The target is the bacterial toxin RelE2: MLPIVWLASASRNLADIVGFIAQDNPAAARKLKTQIEASVLPTAEHPYVFRPGRVAGTRELVAHPNYIVVYRVTARAIEVLRVLHARQQYP

The starting antibody Fv, with heavy (H:) and light (L:) chains each numbered sequentially, is: VH: QITLKESGPTLVKPTQTLTLTCTFSGFSLDDSTIKLSWIRQPPGKALEWLASINNADNKDYNPSLKSRLTVTKDTSKNQVVLTMTNMDPVDTATYYCARYVPGEKSYWGQGTLVTVSS VL: DIQMTQSPSSLSTSVGDRVTITCRASQDIRTFLAWYQQKPGKAPKLLIYDASTLESGVASRFSGSGSGTDFTFTISSLQPEDVATYFCQQIFHYPWTFGQGTKLEIK

Here is the predicted structure of the unmutated complex.
């Protein structure tokens, strides 16, 4: 069971998404934050269950119909790299 | 493909009420992360945000214009409607509808010029 | 309300020159800042969102930087088609506000 580590980039992505929604609806923002955070928990036991990401060595999961999480599996951890809107261009 | 199009009268007389419709396609107003906004630009002047609405019917208005503005939606028609009362020649502007989502680019309609004159 | 102060208000320079436009927010807006290009008679075109993220299909000579209150927009080498007015916008707090714009011309 690998620990899950949120990189600064992903934490900032989530804070920005949550902050935008909280302008109108703090309760919905809090709910989305919890939903996205919970969506990565299965990767601790099943690191490769979700599809490959657009960048080699990464994986991509759908946390919400409009949001994806990009992570990678290392020997030591599940590293959460980005939280993006599903239509957002990356890398 | 996401598109937005503004429609409504192009000429309005002073004191009349303006009603503009934004018809959108390529997405549904189906979660609270999407805001549909109205923005205007008087000829040769800066852009001014007017109002926003989301799927939960949260509505936000520019406080300088709040008493004159109403925004509503009809999700079955993919439409958002702006009503602005007591029009004055200073309200002559191009009116835009725009879509905002965090972490995604904004999408804008082409705009519609509304002229307020006698 | 958050004021967006843009400078300069106009700029005339040569093809190939580096162009720098600044936007200053009256309060912390983190990175909730966008840059737009607008040509006469056209809707604003988004170039940069989240302060520094280049929109797809936008030329790599455009860039943005900054966070908090001070933001910079740069064209690394001015091209003839870059003649336009450029605006910043904050979407951190209502009312969402725009900078007054910078008219960019070629000598």

Nothing here has been measured in a laboratory; all structures and effects on binding are computed predictions.

Is H:p.Asp31Ser + H:p.Thr33Met + H:p.Pro102Asn + L:p.Arg30Leu a neutral change as far as binding goes?

Prediction: No, it is highly detrimental. In the starting design, H:Asp31 hydrogen-bonds to target Asn66, H:Thr33 rests against target Ile21 and Tyr67, and H:Pro102 against target Ile17 and Phe20. L:Arg30 bonds to the backbone of target Ala15 and forms a salt bridge with target Asp16. The variant cannot be placed reliably, and no single mutation can be blamed. The starting design remains the template, the running best on which variants are built.

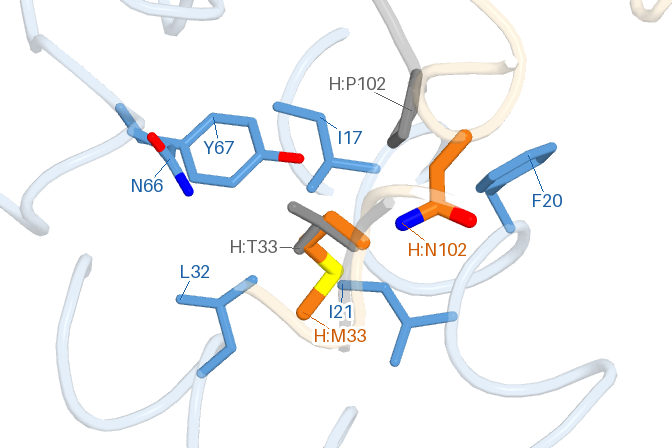
H:p.Thr33Met + H:p.Pro102Asn overlaid on the template's pose near target Ile17, Phe20, Ile21 and Tyr67, with old side chains gray, new ones orange and target residues blue. Only one of the repeated predictions is pictured each time, with dashes for its possible hydrogen bonds; some don't hold up in repeat predictions, and the text doesn't count them.

How does H:p.Gly103Leu alter the interaction between binder and target?

Prediction: The interaction is enhanced. In CDR-H3, glycine's backbone hydrogen bond to target Gln88 gives way to leucine packing against target Asn13 and Ile17. The added nonpolar contact probably outweighs both the lost bond and a new approach of L:Asp50 to the similarly charged target Asp16. This variant becomes the template.

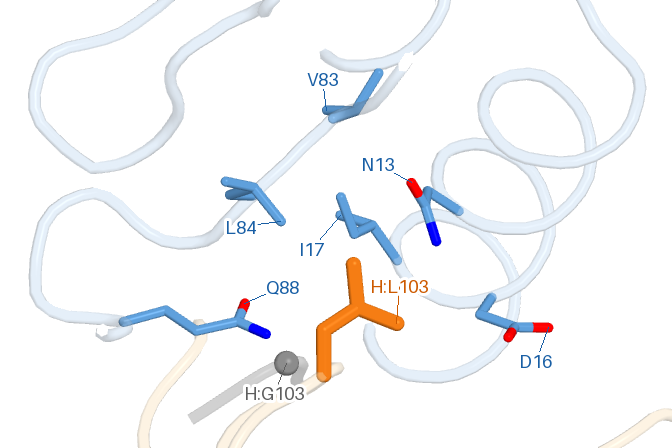
H:p.Gly103Leu with target Asn13, Asp16, Ile17 and Gln88.

Does H:p.Asn58Arg + H:p.Pro102Trp + L:p.Thr31Tyr + L:p.Tyr94His leave binding intact?

Prediction: No, it severely impairs binding. In the template, H:Asn58 and L:Tyr94 both meet target Asp24, L:Thr31 hydrogen-bonds to target Asp16, and H:Pro102 lies against target Ile17 and Phe20. Three of the replacements are much bulkier and may crowd the target helix, but without a dependable structure the cause stays open. The template is kept.

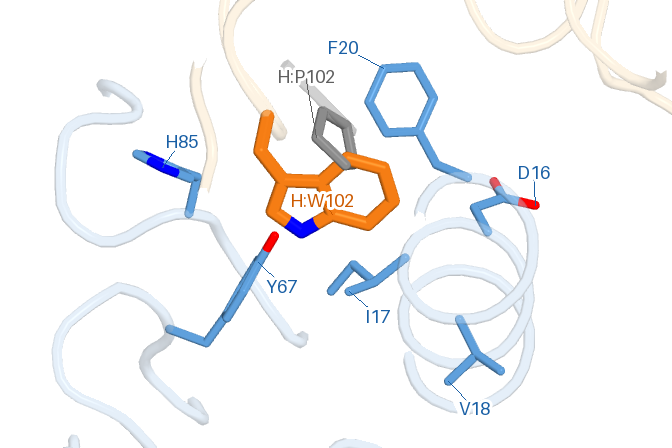
H:p.Pro102Trp overlaid on the template's pose near target Ile17, Phe20, Tyr67 and His85.

Does H:p.Tyr100Met help or hurt?

Prediction: It hurts badly. H:Tyr100 only grazes target Phe20, yet with methionine no convincing complex emerges. So slight a contact does not explain the loss; the aromatic ring may instead support the shape of CDR-H3. Tyrosine stays.

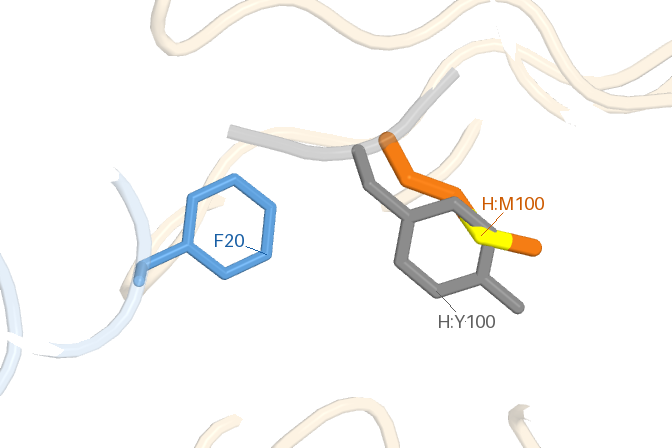
H:p.Tyr100Met with target Phe20.

Would H:p.Asn58Met + L:p.Arg30Ile + L:p.Tyr49Arg + L:p.Trp96Val be considered affinity-maturing?

Prediction: No, it sharply erodes the expected affinity. In the template, H:Asn58 touches target Asp24, L:Arg30 bonds to the target Ala15 backbone, and framework residue L:Tyr49 brushes target Gln88. L:Trp96 sits against target Phe20 and hydrogen-bonds to target Gln23. Isoleucine and valine side chains cannot make such bonds, which may contribute, although the variant's placement is uncertain. None of these mutations is retained.

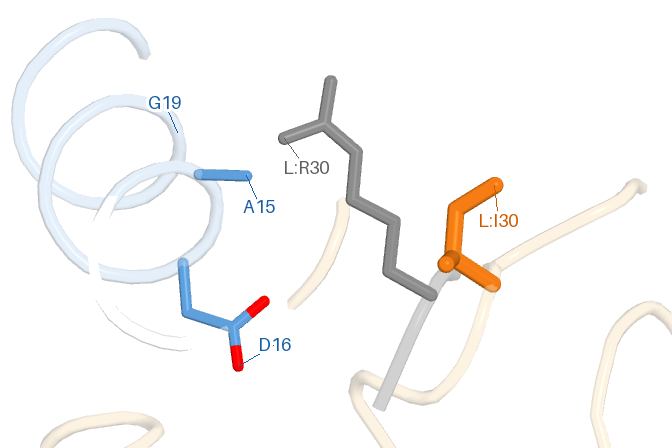
L:p.Arg30Ile overlaid on the template's pose near target Ala15, Asp16 and Gly19.

Is H:p.Thr33Asp neutral for binding?

Prediction: Yes, roughly neutral. Aspartate preserves this CDR-H1 position's packing against target Ile21 and Tyr67 and adds a hydrogen bond to that tyrosine. Nearby, H:Ser32 takes over from H:Asp31 in bonding to target Asn66. The cost of partly burying a charge may offset the gains. The template keeps threonine.

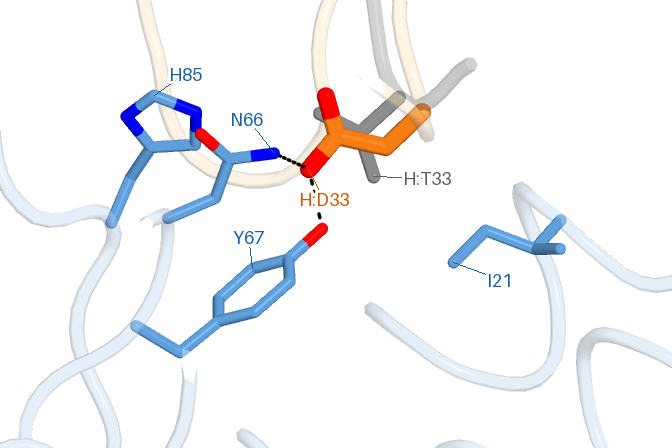
H:p.Thr33Asp with target Ile21, Asn66, Tyr67 and His85.

How does L:p.His93Arg change the interaction with the target?

Prediction: It leaves the interaction essentially unaltered. Histidine and arginine both just reach target Gln23, so this CDR-L3 side chain appears to contribute little directly. The mutation is not carried forward.

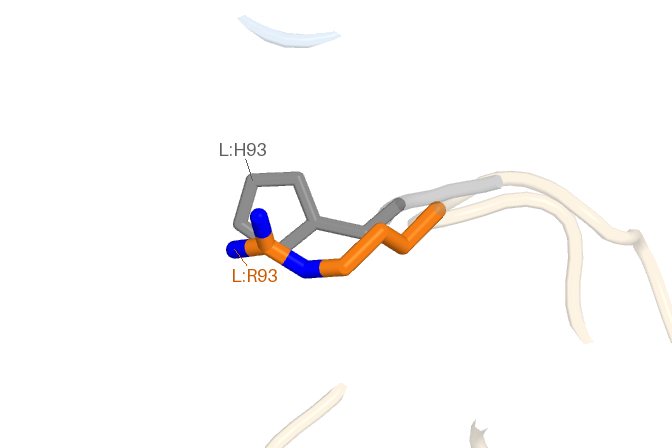
L:p.His93Arg, with no target residue close enough to be drawn.

Does H:p.Tyr100Ala leave binding intact?

Prediction: No, it greatly impairs binding. Alanine removes the ring that skims target Phe20, and the binder has no trustworthy placement. Since both a small side chain and a long, flexible one fare poorly, a structural role for H:Tyr100 becomes more plausible. The template is unchanged.

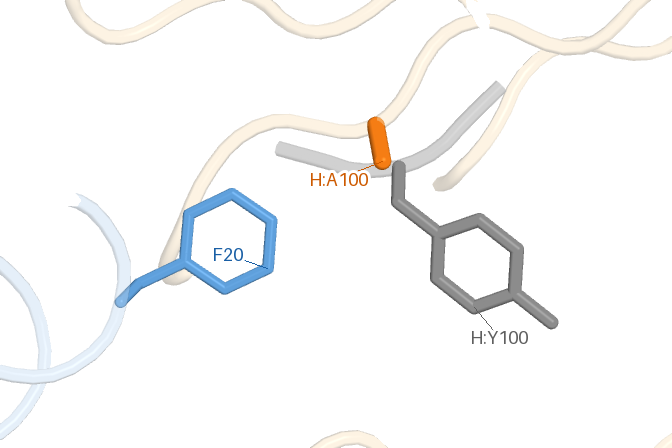
H:p.Tyr100Ala with target Phe20.

Does H:p.Gly26Glu help or hurt?

Prediction: Neither. H:Gly26 makes only a glancing contact with target Arg87 in the template, and glutamate finds no lasting partner. An opposite charge in the vicinity does not guarantee a salt bridge, particularly at the edge of an interface. Glycine stays.

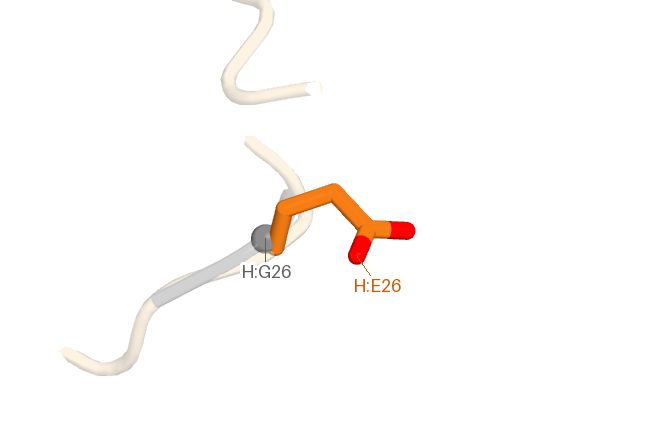
H:p.Gly26Glu, with the template overlaid on the variant's pose and no target residue close enough to be drawn.

Would L:p.Trp96Ala count as an affinity-maturing change?

Prediction: No, modelled affinity falls steeply. Alanine can neither cover target Phe20 as the indole ring does nor replace its hydrogen bond to target Gln23. The complex becomes poorly defined, suggesting that this CDR-L3 tryptophan helps seat the binder on the helix. The template retains it.

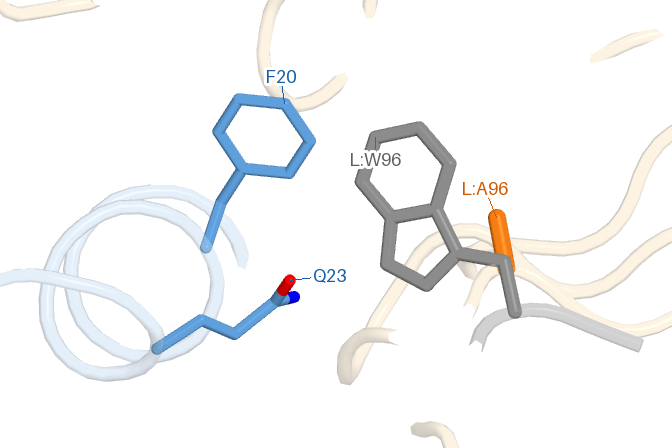
L:p.Trp96Ala overlaid on the template's pose near target Phe20 and Gln23.

Is L:p.Arg30Tyr a neutral change as far as binding goes?

Prediction: No, it is strongly detrimental. L:Arg30 reaches from CDR-L1 to hydrogen-bond with the backbone of target Ala15, whereas the tyrosine variant yields no reliable arrangement. A rigid, uncharged ring may be a poor substitute for a flexible, positive donor near target Asp16. Arginine stays.

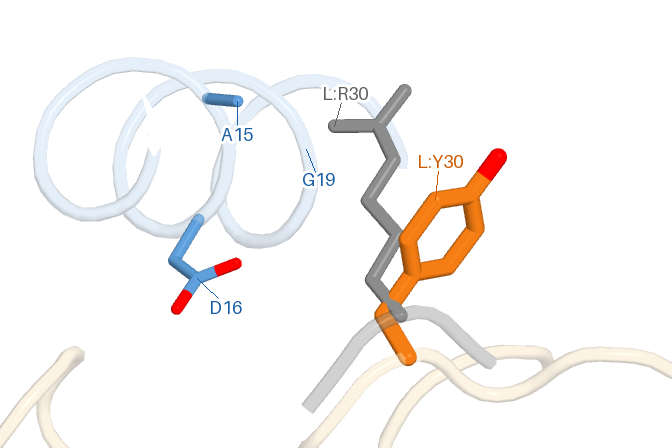
L:p.Arg30Tyr with target Ala15, Asp16 and Gly19.

How does L:p.Tyr94Arg alter the interaction between binder and target?

Prediction: The interaction is diminished. L:Tyr94 lies across target Gln23 and Asp24 and hydrogen-bonds to the latter. Arginine could in principle pair with that aspartate, but the modelled complex is too uncertain to show it. The site seems to prefer a ring bearing a hydroxyl, and the template stands.

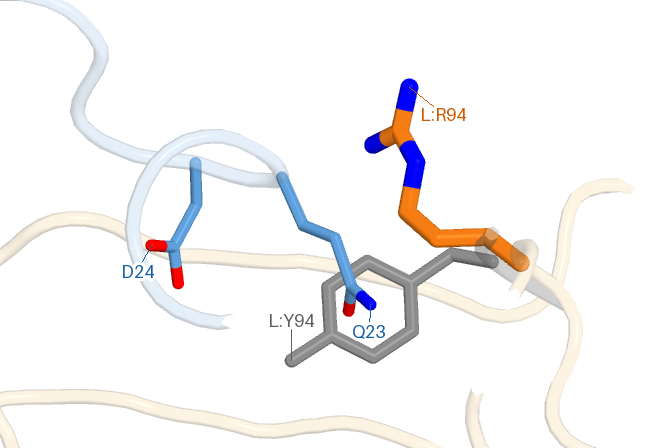
L:p.Tyr94Arg with target Gln23 and Asp24.

Does H:p.Leu103Tyr leave binding intact?

Prediction: No, it impairs binding. Tyrosine keeps leucine's contacts with target Asn13 and Ile17, reaches target Gln88, and both touches and hydrogen-bonds to target Asp16. H:Thr33 also gains a bond to target Tyr67. These additions do not explain the decline, and they show that more contacts need not mean a better design. Leucine stays.

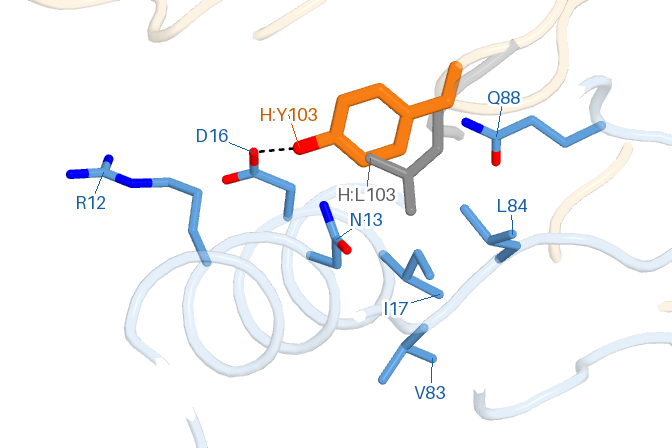
H:p.Leu103Tyr with target Asn13, Asp16, Ile17 and Gln88.

Does H:p.Leu103Glu help or hurt?

Prediction: It hurts. Glutamate still meets target Ile17 but loses leucine's contact with target Asn13. A negative charge is probably ill suited to a spot beside a hydrophobic side chain and near target Asp16. The template is kept.

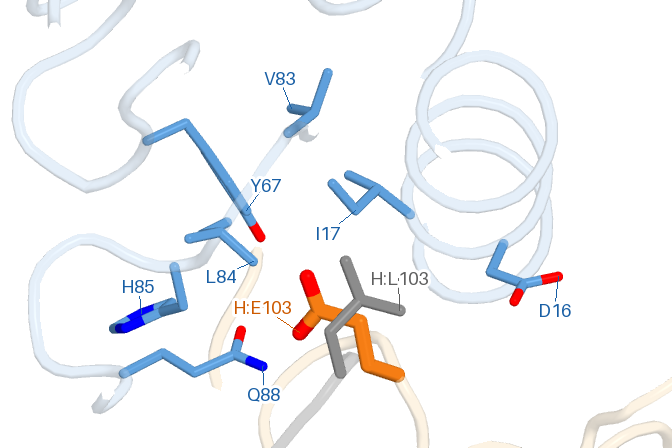
H:p.Leu103Glu with target Asp16, Ile17, His85 and Gln88.

Would H:p.Tyr100Arg + H:p.Leu103Phe + H:p.Glu104Asp + L:p.Phe32Leu be considered affinity-maturing?

Prediction: No, it erodes the computed affinity. L:Phe32 packs against target Asp16 and Phe20, while L:Leu32 holds no steady contact. H:Phe103 meets target Asp16 and Ile17 in place of Asn13 and Ile17. Like their predecessors, H:Arg100 merely brushes target Phe20, and H:Asp104 target His85 and Arg87. Elsewhere, H:Asn58 gains contact with target Asn25, and L:Asp50 is no longer close to target Asp16.

Losing the L:Phe32 ring is a plausible cost, though it is not isolated. The complex remains defined without H:Tyr100, so that residue's role may depend on its neighbours or its replacement. The template is unchanged.

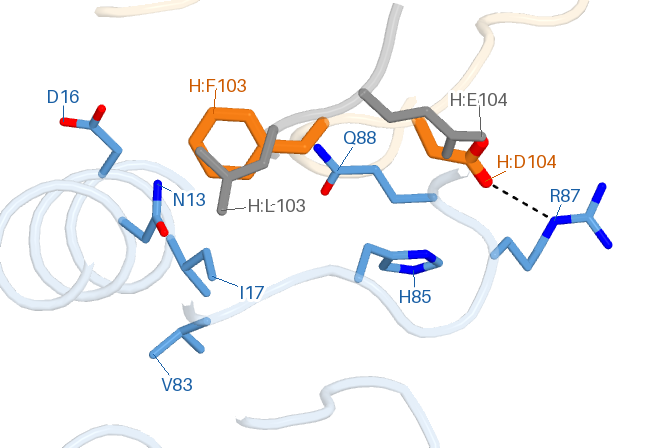
H:p.Leu103Phe + H:p.Glu104Asp with target Asp16, Ile17, His85 and Arg87.

Is H:p.Thr33Trp neutral for binding?

Prediction: No, it is detrimental. Tryptophan retains threonine's contacts with target Ile21 and Tyr67 and extends to target His64 and Asn66. The contacts alone do not account for the result, although so large a ring may be awkward to accommodate. Threonine stays.

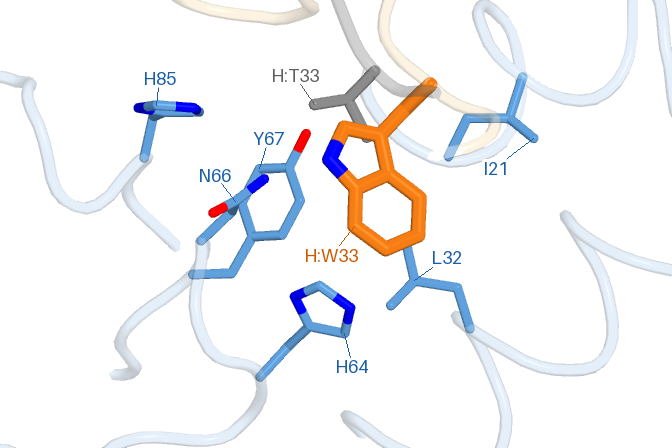
H:p.Thr33Trp with target Ile21, His64, Asn66 and Tyr67.

How does H:p.Asp60Asn change the interaction with the target?

Prediction: The interaction is enhanced. H:Asp60, in CDR-H2, places a negative charge beside target Asp24. Asparagine has nearly the same shape, carries no charge and hydrogen-bonds to that aspartate, apparently turning a repulsion into an attraction. This variant becomes the template, carrying H:Asn60 along with H:Leu103.

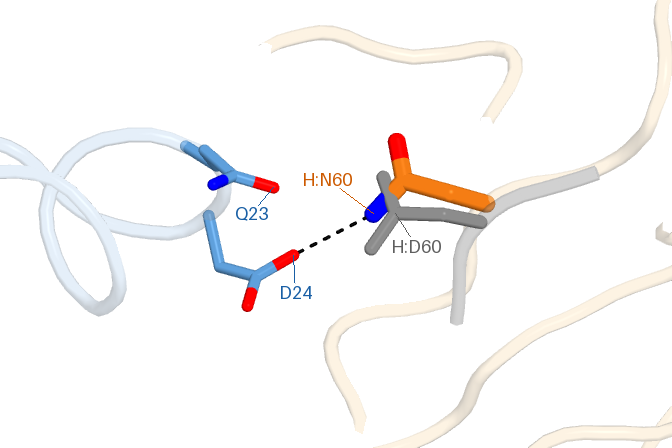
H:p.Asp60Asn with target Gln23 and Asp24.

Does H:p.Thr33Asp + H:p.Pro102Ile + H:p.Leu103Pro + H:p.Glu104Leu leave binding intact?

Prediction: Yes, and it improves it greatly. The binder shifts on the target. H:Ile102 keeps proline's contacts with target Ile17 and Phe20 and adds Tyr67 and His85. H:Pro103 rests on target Gln88 in place of Asn13 and Ile17. Where H:Glu104 scarcely reaches target His85 and Arg87, H:Leu104 settles against target Asp16 and Phe20. H:Asp33 stays against target Ile21 and exchanges packing with target Tyr67 for a hydrogen bond.

Elsewhere, H:Ser32 replaces H:Asp31 as the partner of target Asn66 and makes a backbone hydrogen bond with target His85. H:Lys35 loses its packing against target Asp24 but keeps their salt bridge, and H:Arg99 no longer sits near the like charge of target Arg87. Fuller hydrophobic coverage by CDR-H3 is a likely reason for the gain, since H:p.Thr33Asp alone is about neutral in an earlier template, but no single mutation can be credited. All four are carried forward.

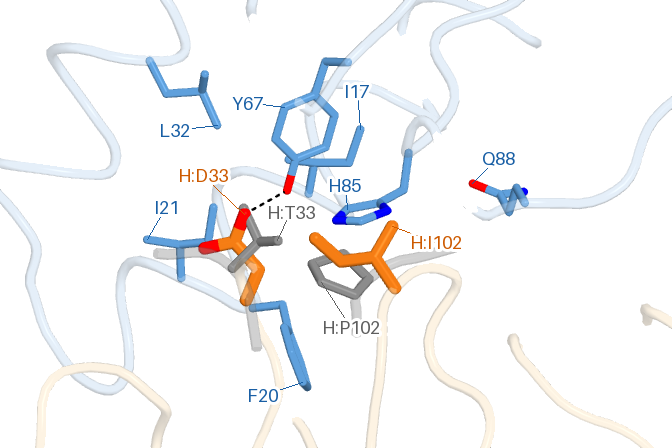
H:p.Pro102Ile + H:p.Thr33Asp with target Ile17, Phe20, Ile21, Tyr67 and His85.

This last variant is the best overall and is predicted to be far better than the start, from which it differs by H:p.Thr33Asp + H:p.Asp60Asn + H:p.Pro102Ile + H:p.Gly103Pro + H:p.Glu104Leu.

Its sequence is: VH: QITLKESGPTLVKPTQTLTLTCTFSGFSLDDSDIKLSWIRQPPGKALEWLASINNADNKNYNPSLKSRLTVTKDTSKNQVVLTMTNMDPVDTATYYCARYVIPLKSYWGQGTLVTVSS VL: DIQMTQSPSSLSTSVGDRVTITCRASQDIRTFLAWYQQKPGKAPKLLIYDASTLESGVASRFSGSGSGTDFTFTISSLQPEDVATYFCQQIFHYPWTFGQGTKLEIK

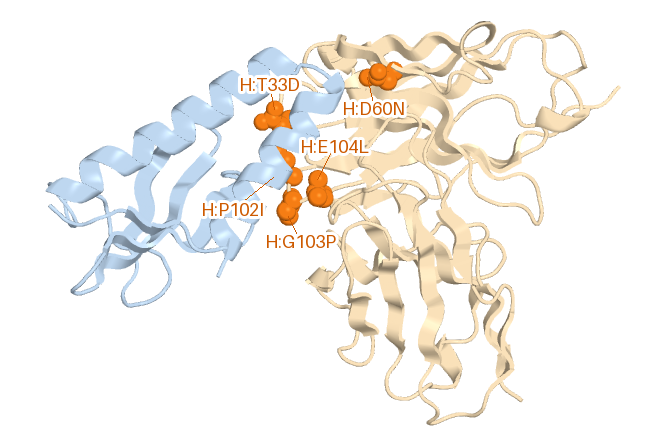
The whole final complex, with the target pale blue, the binder pale orange and the side chains that differ from the start as orange spheres.

Against RelE2, the predictions favor a binder that covers the helical face around target Ile17 and Phe20 with hydrophobic side chains. Aliphatic H:Ile102 and H:Leu104 do this alongside aromatic H:Tyr100 and L:Phe32. At H:103, leucine is preferred to glycine, tyrosine or glutamate in the original loop, while proline belongs to the best combination.

Around that patch, the predictions favor matched polar partners. Target Gln23 and Asp24 are served by positive H:Lys35, a neutral amide at H:60 and the hydrogen-bonding aromatics L:Tyr94 and L:Trp96. L:Arg30 supplies a long donor to the target Ala15 backbone, and small, polar H:Ser32 and H:Asp33 meet target Asn66 and Tyr67. The mutations tried at H:26 and L:93 make little difference.

The predictions disfavor negative charge at H:60 or H:103, bulky rings at H:33 or H:103 even when they add contacts, and the replacements tried for H:Tyr100, L:Arg30, L:Tyr94 and L:Trp96.